Researcher: The binder covers a mostly helical face of the response regulator CheY from Desulfonatronum, where exposed hydrophobic side chains lie between loops and polar residues.

The target sequence is: MRSLVVDDELVSRSKLQKIMESFGHCDVVDNGDKAVLAVIRALNLDQPYDLILMDIMMPVMDGHEALQRIRKVEKERGVAPGDEARVLVISSLEDQKNVCRAFFRGLASGYLTKPVNRESILKAMQEISF

The starting design, a 90-residue minibinder, is: NEKEEDYIFRRVKAFYRYAKHLKKQDHELLKEFLKQIIEYAAESKFKAFRKLAKKMKKAPDPDEILKLLKKFLKKREKKRKKRKRKKKKR

The two are predicted to dock like this:
Amino acid sequence: MRSLVVDDELVSRSKLQKIMESFGHCDVVDNGDKAVLAVIRALNLDQPYDLILMDIMMPVMDGHEALQRIRKVEKERGVAPGDEARVLVISSLEDQKNVCRAFFRGLASGYLTKPVNRESILKAMQEISF
Amino acid sequence: NEKEEDYIFRRVKAFYRYAKHLKKQDHELLKEFLKQIIEYAAESKFKAFRKLAKKMKKAPDPDEILKLLKKFLKKREKKRKKRKRKKKKR
Repeated sequence: MRSLVVDDELVSRSKLQKIMESFGHCDVVDNGDKAVLAVIRALNLDQPYDLILMDIMMPVMDGHEALQRIRKVEKERGVAPGDEARVLVISSLEDQKNVCRAFFRGLASGYLTKPVNRESILKAMQEISF
Repeated sequence: NEKEEDYIFRRVKAFYRYAKHLKKQDHELLKEFLKQIIEYAAESKFKAFRKLAKKMKKAPDPDEILKLLKKFLKKREKKRKKRKRKKKKR
């Protein structure tokens, strides 16, 4: 499995990376612009990500904008419906409206509520049929 | 085709699971989310979504919409299991 972690906080990002490395290759980026570039690079190498963990409330480019750009890139590159990267949106309980939004524009597959740990990630992955 | 059916199934599953979460957290946000699901499904290029939207529009309350989503998933899950068994025999 190939995964991408998008999280602007160093401690959170490092924790997520360590967890996701137990499931396979994991790239990490600290903002939405870098997330879009990582997806483009992966598609160019014919090594698309299977799963993206996205912190939806990043300050420079919010996760909604990043997800919309990622979906646009996938469509432009001929990724068919059903072949796109699966997305788990990471959020706090105060962000439930923002999580709702991600399901329609970002095509989110599921969600994770902070704090995130290995057990919650494994459960969320199982629930989206990994 | 199979990829289309998998896409539809995963979309409805994602909607259903988050709707169940909202039912526990925020009933007004649940109602808003379910309305958005109906609009999304009604405008879909996929006939299965448009048929589901017509049923959901007729539902009297959020609980009946949730039952429709669950029934949709159960029916599709049976089809998916049947196809997987058929592929293993080949």

How do they meet?

Modeller: The binder's first two helices lie across the target's Gln96 to Phe104 stretch, and the first also reaches neighbouring loops and Glu127. Every structure and binding effect discussed here is computed, not measured.

Researcher: Each swap is in the binder, and each mutant is compared with the current lead, initially the starting design. What does Leu29 to Phe do?

Modeller: It is predicted to impair binding. In the second helix, Leu29 rests against the target's Gln96, Lys97 and Cys100. Phe loses Lys97, and the binder's Tyr18 loses its hydrogen bonds to Gln96, so the larger ring may disturb the local fit.

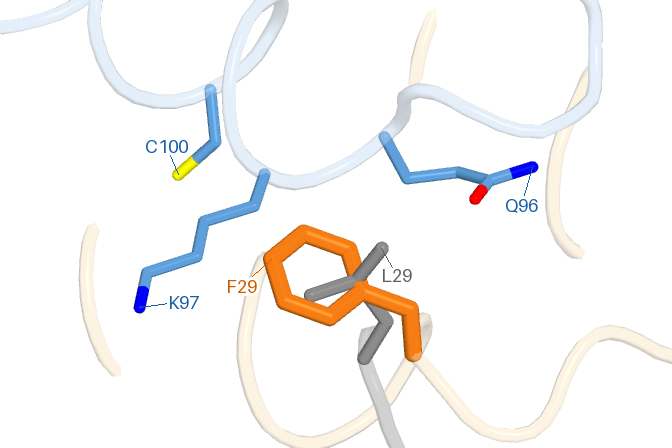
Leu29 to Phe beside target Gln96, Lys97 and Cys100, with the old side chain gray, the new one orange and target residues blue. Here and below, any dashes link polar atoms that lie close in one sampled model; some don't hold up in repeat predictions, and the text doesn't count them.

Researcher: And His21 to Phe, in the first helix?

Modeller: The mutant ranks about the same. His21 hydrogen-bonds to the target's Gln96 and Tyr111, while Phe only presses against them. Nonpolar contact may make up for the lost bonds.

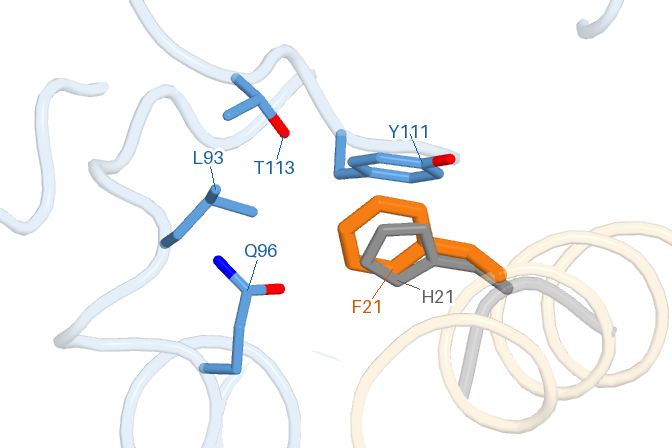
His21 to Phe with target Leu93, Gln96, Tyr111 and Thr113.

Researcher: What about Lys13 to Asp, Arg17 to Lys and Tyr18 to Arg together?

Modeller: They rank far worse, and the binder has no reliable placement. Lys13 and Arg17 originally engage the target's Glu127, while Tyr18 lies against Val99, Cys100, Phe103 and Tyr111. Adding charge to that hydrophobic patch could be costly, as could an acid near Glu127, but the effects can't be separated.

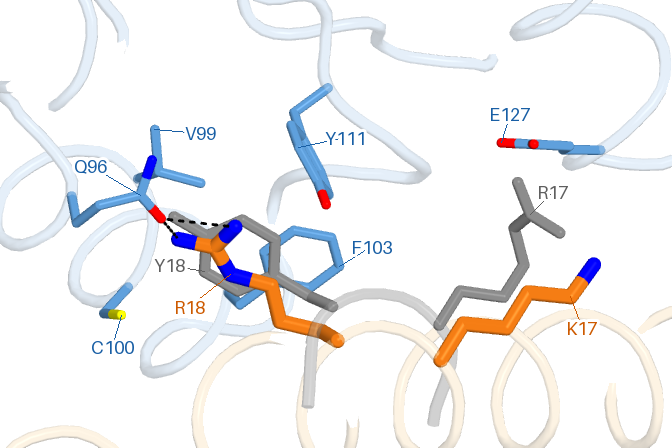
Tyr18 to Arg and Arg17 to Lys with target Gln96, Val99, Cys100, Phe103, Tyr111 and Glu127.

Researcher: How does Ile37 to Leu fare?

Modeller: It ranks worse. Both side chains reach the target's Phe104 from the second helix, but the binder's Phe33 loses contact with Phe103, and Lys13 loses its hydrogen bond to Glu127's backbone. The different branching may shift the fit in this design.

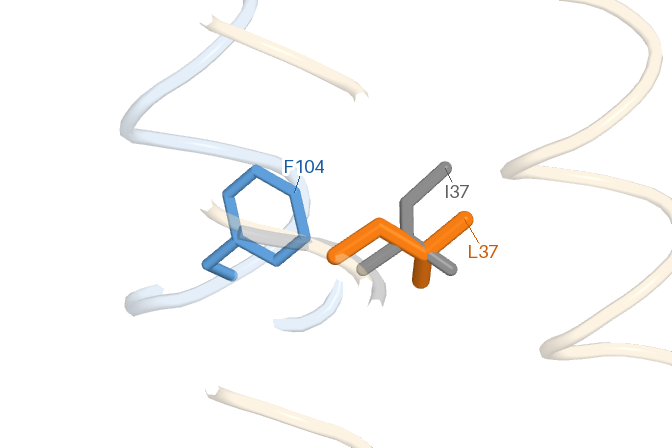
Ile37 to Leu beside target Phe104.

Researcher: Suppose we combine Arg11 to His, Tyr18 to Ile and Leu29 to Gln.

Modeller: That is predicted to impair binding severely, leaving the complex's arrangement uncertain. It replaces Arg11, which hydrogen-bonds to the target's backbone, along with Tyr18's ring and Leu29's nonpolar side chain. Any or all could be responsible.

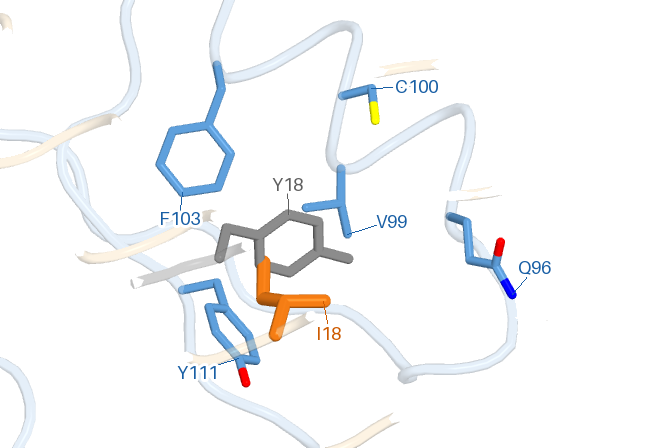
Tyr18 to Ile with target Gln96, Val99, Cys100, Phe103 and Tyr111.

Researcher: And Arg11 to Gln alone?

Modeller: This mutant ranks far worse. From the first helix, Arg11 hydrogen-bonds to the backbone of the target's Phe103, Leu107 and Ala108, which Gln hardly reaches. Arginine's long, charged side chain probably suits the carbonyl oxygens exposed where that target helix ends.

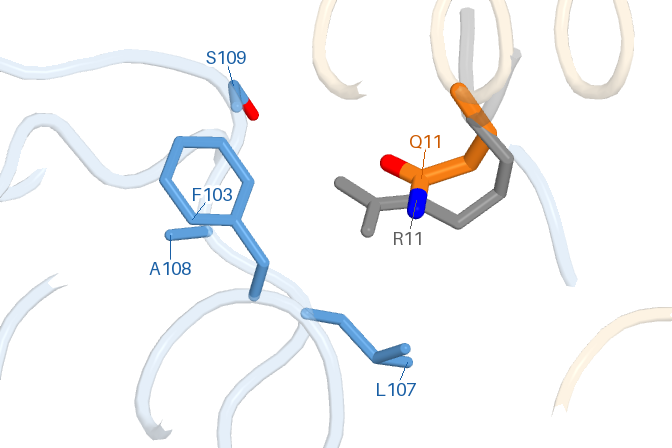
Arg11 to Gln with target Phe103, Leu107, Ala108 and Ser109.

Researcher: What happens with Ala14 to Gly, His21 to Phe and Tyr40 to Glu?

Modeller: Together they are predicted to improve binding, and the mutant becomes the current lead. Phe21 trades histidine's hydrogen bonds for contact with the target's Leu93, Gln96 and Tyr111. Gly14 largely gives up Phe103 and Ser109, and Glu40 gives up most contact with Phe104. The binder might settle differently with those side chains changed, but no single swap earns the credit, and Phe21 alone makes little difference.

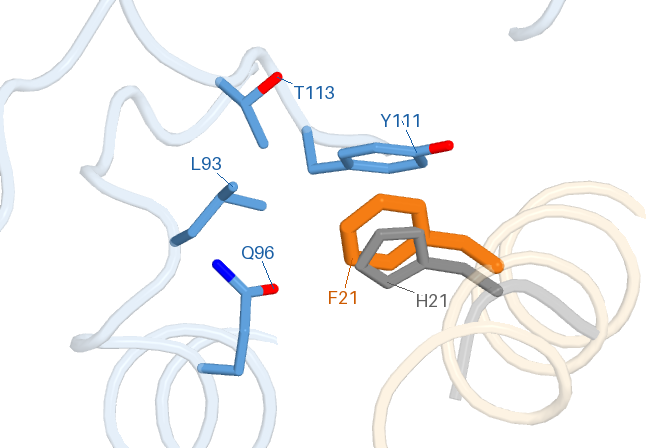
His21 to Phe with target Leu93, Gln96, Tyr111 and Thr113.

Researcher: From there, what does Arg17 to Phe do?

Modeller: It ranks better and is carried forward. Arg17 lies along the target's Glu127 and forms a salt bridge with it, whereas Phe keeps only the close contact. An exposed salt bridge competes with water, so a ring covering glutamate's carbon chain may be worth more.

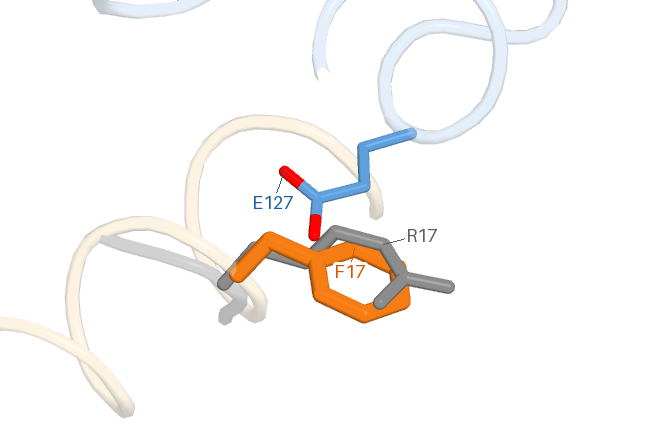
Arg17 to Phe beside target Glu127.

Researcher: And Tyr7 to Arg?

Modeller: The swap is predicted to improve binding and joins the current lead. Early in the first helix, Tyr7 by now touches only the target's Gly82, while Arg reaches Pro81 too. A flexible, positive side chain may suit this loop, which also carries acidic residues. The gain comes even though the binder's Arg11 loses contact with Leu107 and its hydrogen bond to Ala108.

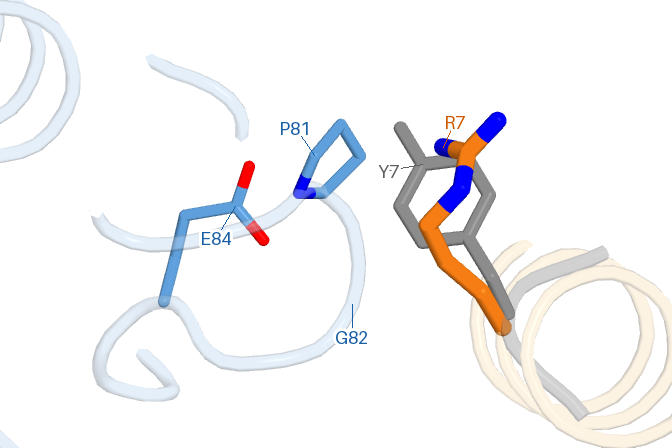
Tyr7 to Arg with target Pro81, Gly82 and Glu84.

Researcher: How about Phe9 to Tyr, Tyr18 to His and Ile37 to Val?

Modeller: That combination ranks far worse. His18 still meets the target's Phe103 and Tyr111, but loses Val99, Cys100 and the hydrogen bonds to Gln96. Val37 keeps Phe104, and position 9 stays at the fringe. The contacts cast suspicion on His18, though this mutant doesn't isolate it.

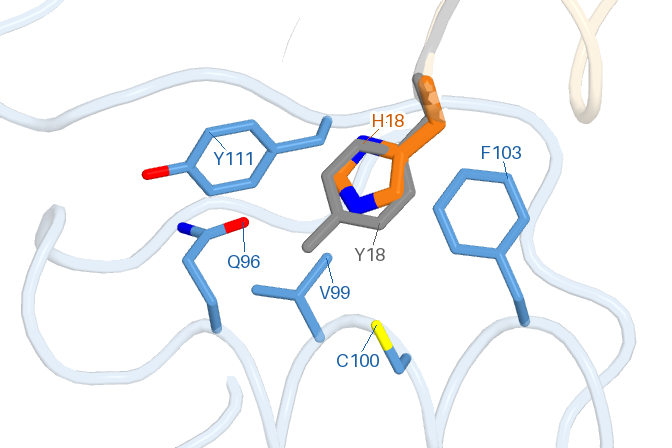
Tyr18 to His with target Gln96, Val99, Cys100, Phe103 and Tyr111.

Researcher: What comes of Arg10 to Thr?

Modeller: Predicted binding is essentially unchanged, so Arg10 stays. It hydrogen-bonds to the backbone of the target's Gly82 but also sits near the positive Arg86. The short Thr removes both the bond and the likely repulsion, which may cancel out.

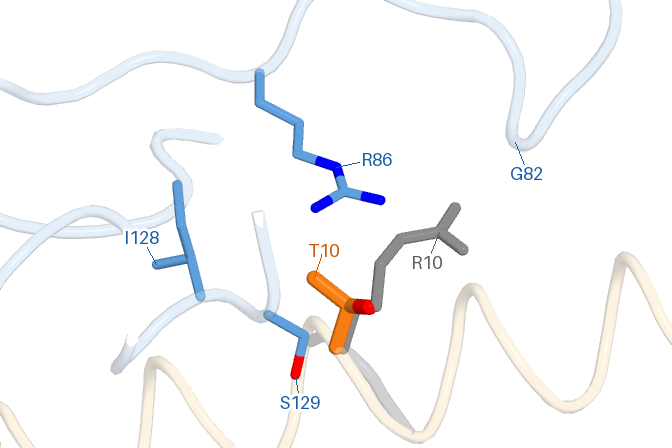
Arg10 to Thr with target Gly82, Arg86, Ile128 and Ser129.

Researcher: Take Arg7 to Tyr, Phe17 to Gly and Arg85 to Lys.

Modeller: The mutant ranks worse. Tyr7 loses the target's Pro81, and Gly17 has no side chain to cover Glu127. The binder's position 85, in the fourth helix, makes no lasting target contact either way. The result fits the earlier gains at 7 and 17, without showing which matters more.

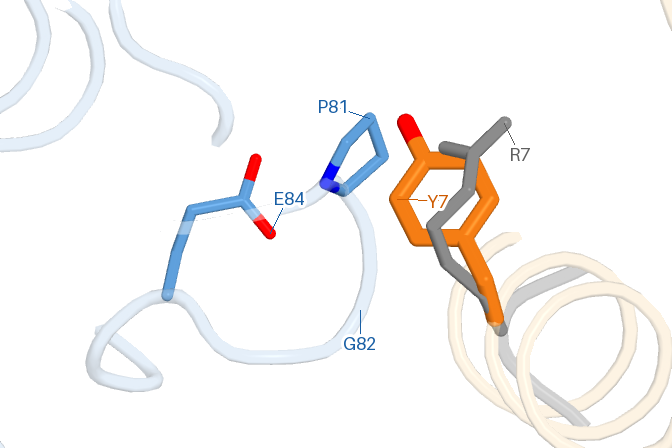
Arg7 to Tyr with target Pro81, Gly82 and Glu84.

Researcher: And Phe17 to Tyr?

Modeller: It ranks about level with the current lead, which keeps Phe. Either ring lies against the target's Glu127, so the hydroxyl seems to add little.

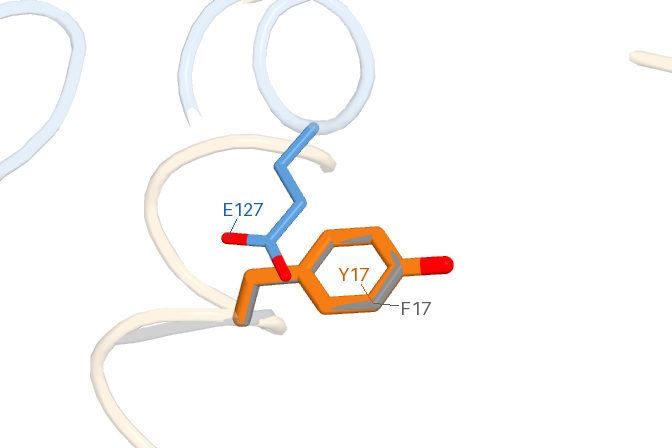
Phe17 to Tyr beside target Glu127.

Researcher: What about Arg7 to His, Arg11 to Phe and Glu40 to Asp?

Modeller: These are predicted to impair binding greatly, and no dependable binding position emerges. The swaps remove the arginine beside the target's Pro81 and Gly82, and the one bonded to Phe103's backbone. Glu40 has little contact to lose, so the arginines are the likelier cause.

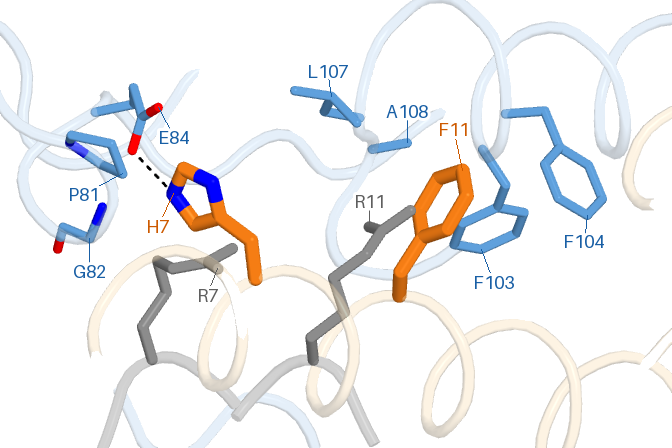
Arg11 to Phe and Arg7 to His with target Pro81, Gly82, Glu84, Phe103, Phe104, Leu107 and Ala108.

Researcher: How does Phe33 to Arg do?

Modeller: It ranks far worse, and where the binder sits becomes unclear. From the second helix, Phe33 nestles against the target's Cys100, Phe103 and Phe104. Arg probably fails to replace the ring's fit and brings a charge into a nonpolar environment.

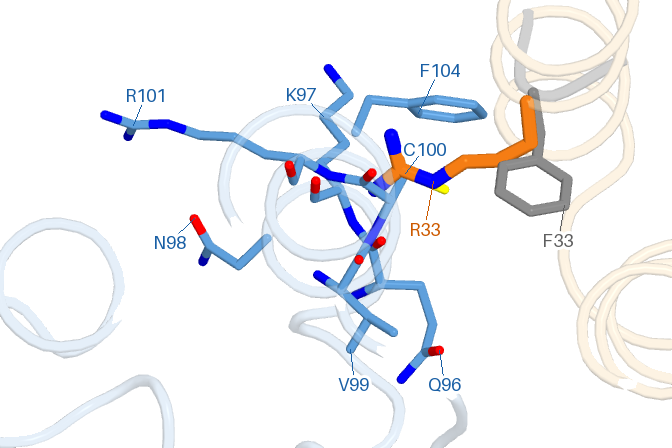
Phe33 to Arg, laid onto the earlier design's pose, with target residues from Gln96 to Arg101 and Phe104.

Researcher: What does Ile37 to Leu do in the current lead?

Modeller: Here it makes no clear difference to predicted binding, and Ile stays. Leu still meets the target's Phe104, and the binder's Arg11 regains a hydrogen bond to Ala108's backbone. Since the same swap ranks worse in the starting design, its effect seems to depend on the surrounding residues.

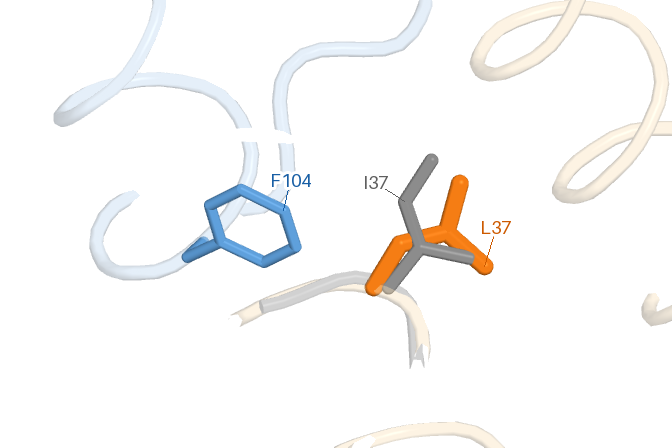
Ile37 to Leu beside target Phe104.

Researcher: And Arg11 to Phe by itself?

Modeller: It is predicted to impair binding sharply. The ring touches the target's Leu107 but cannot hydrogen-bond to Phe103's backbone. The binder's Lys13 and Tyr18 also lose backbone hydrogen bonds, and new contacts elsewhere, including a salt bridge from Arg7 to the target's Glu84, don't compensate. Together with the Gln mutant, this suggests the site needs both reach and hydrogen-bond donors.

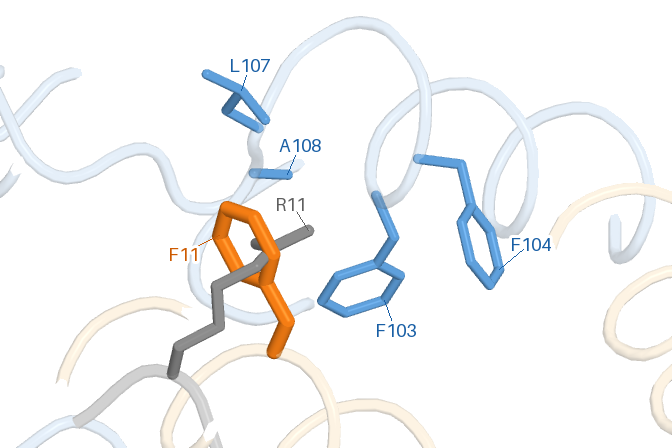
Arg11 to Phe with target Phe103, Phe104, Leu107 and Ala108.

Researcher: What about Phe9 to Tyr alone?

Modeller: The ranking hardly moves, and Phe9 stays. Both rings only graze the target's Ser129. This swap is therefore an unlikely cause of the drop when it accompanies His18 and Val37.

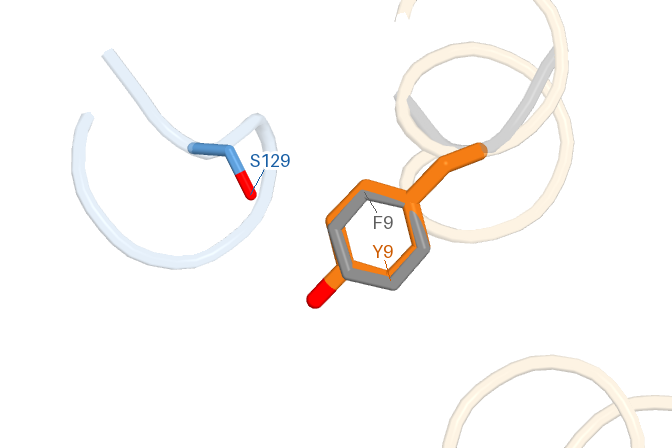
Phe9 to Tyr near target Ser129.

Researcher: And Lys3 to Ile?

Modeller: It ranks much like the current lead and isn't kept. Lys3 forms a salt bridge with the target's Asp83 in the starting design, but only brushes it in the current lead. Ile has similarly faint contact with Pro81, so little seems to be lost or gained.

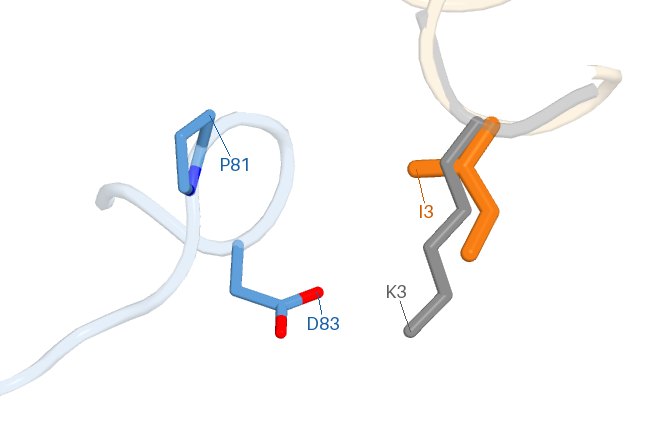
Lys3 to Ile near target Pro81 and Asp83.

Researcher: Which design is best overall?

Modeller: The one carrying Tyr7 to Arg, Ala14 to Gly, Arg17 to Phe, His21 to Phe and Tyr40 to Glu. It ranks far better than the start, with a confidently predicted interface.

Its sequence is: NEKEEDRIFRRVKGFYFYAKFLKKQDHELLKEFLKQIIEEAAESKFKAFRKLAKKMKKAPDPDEILKLLKKFLKKREKKRKKRKRKKKKR

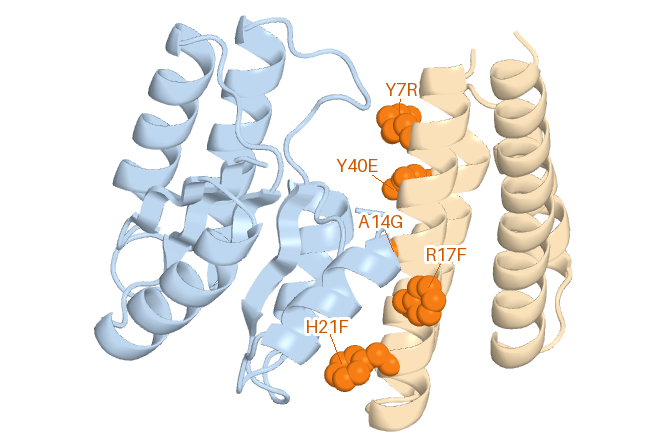
The final complex, with the target pale blue, the binder pale orange and side chains that differ from the start as orange spheres.

Researcher: So what does this target want from a binder?

Modeller: The predictions favor hydrophobic cover over the target's Cys100, Phe103 and Phe104, with well-placed hydrogen bonds around it. On the binder, that means an aromatic ring at 33, supported by Phe15 and Ile37, and Leu rather than the bulkier Phe at 29. Tyr18 both covers the patch and bonds to Gln96, though the evidence for it comes only from combined swaps. Position 11 needs Arg to reach the target's backbone at Phe103.

Toward the edges, the predictions favor Arg at 7 beside the target's Pro81 and Gly82, and Phe or Tyr at 17 against Glu127. Phe21, Gly14 and Glu40 help as a set, while positions 3, 9 and 10 tolerate the swaps tried. Avoid a shorter or nonpolar side chain at 11 and a charge at 33, and be wary of replacing Tyr18.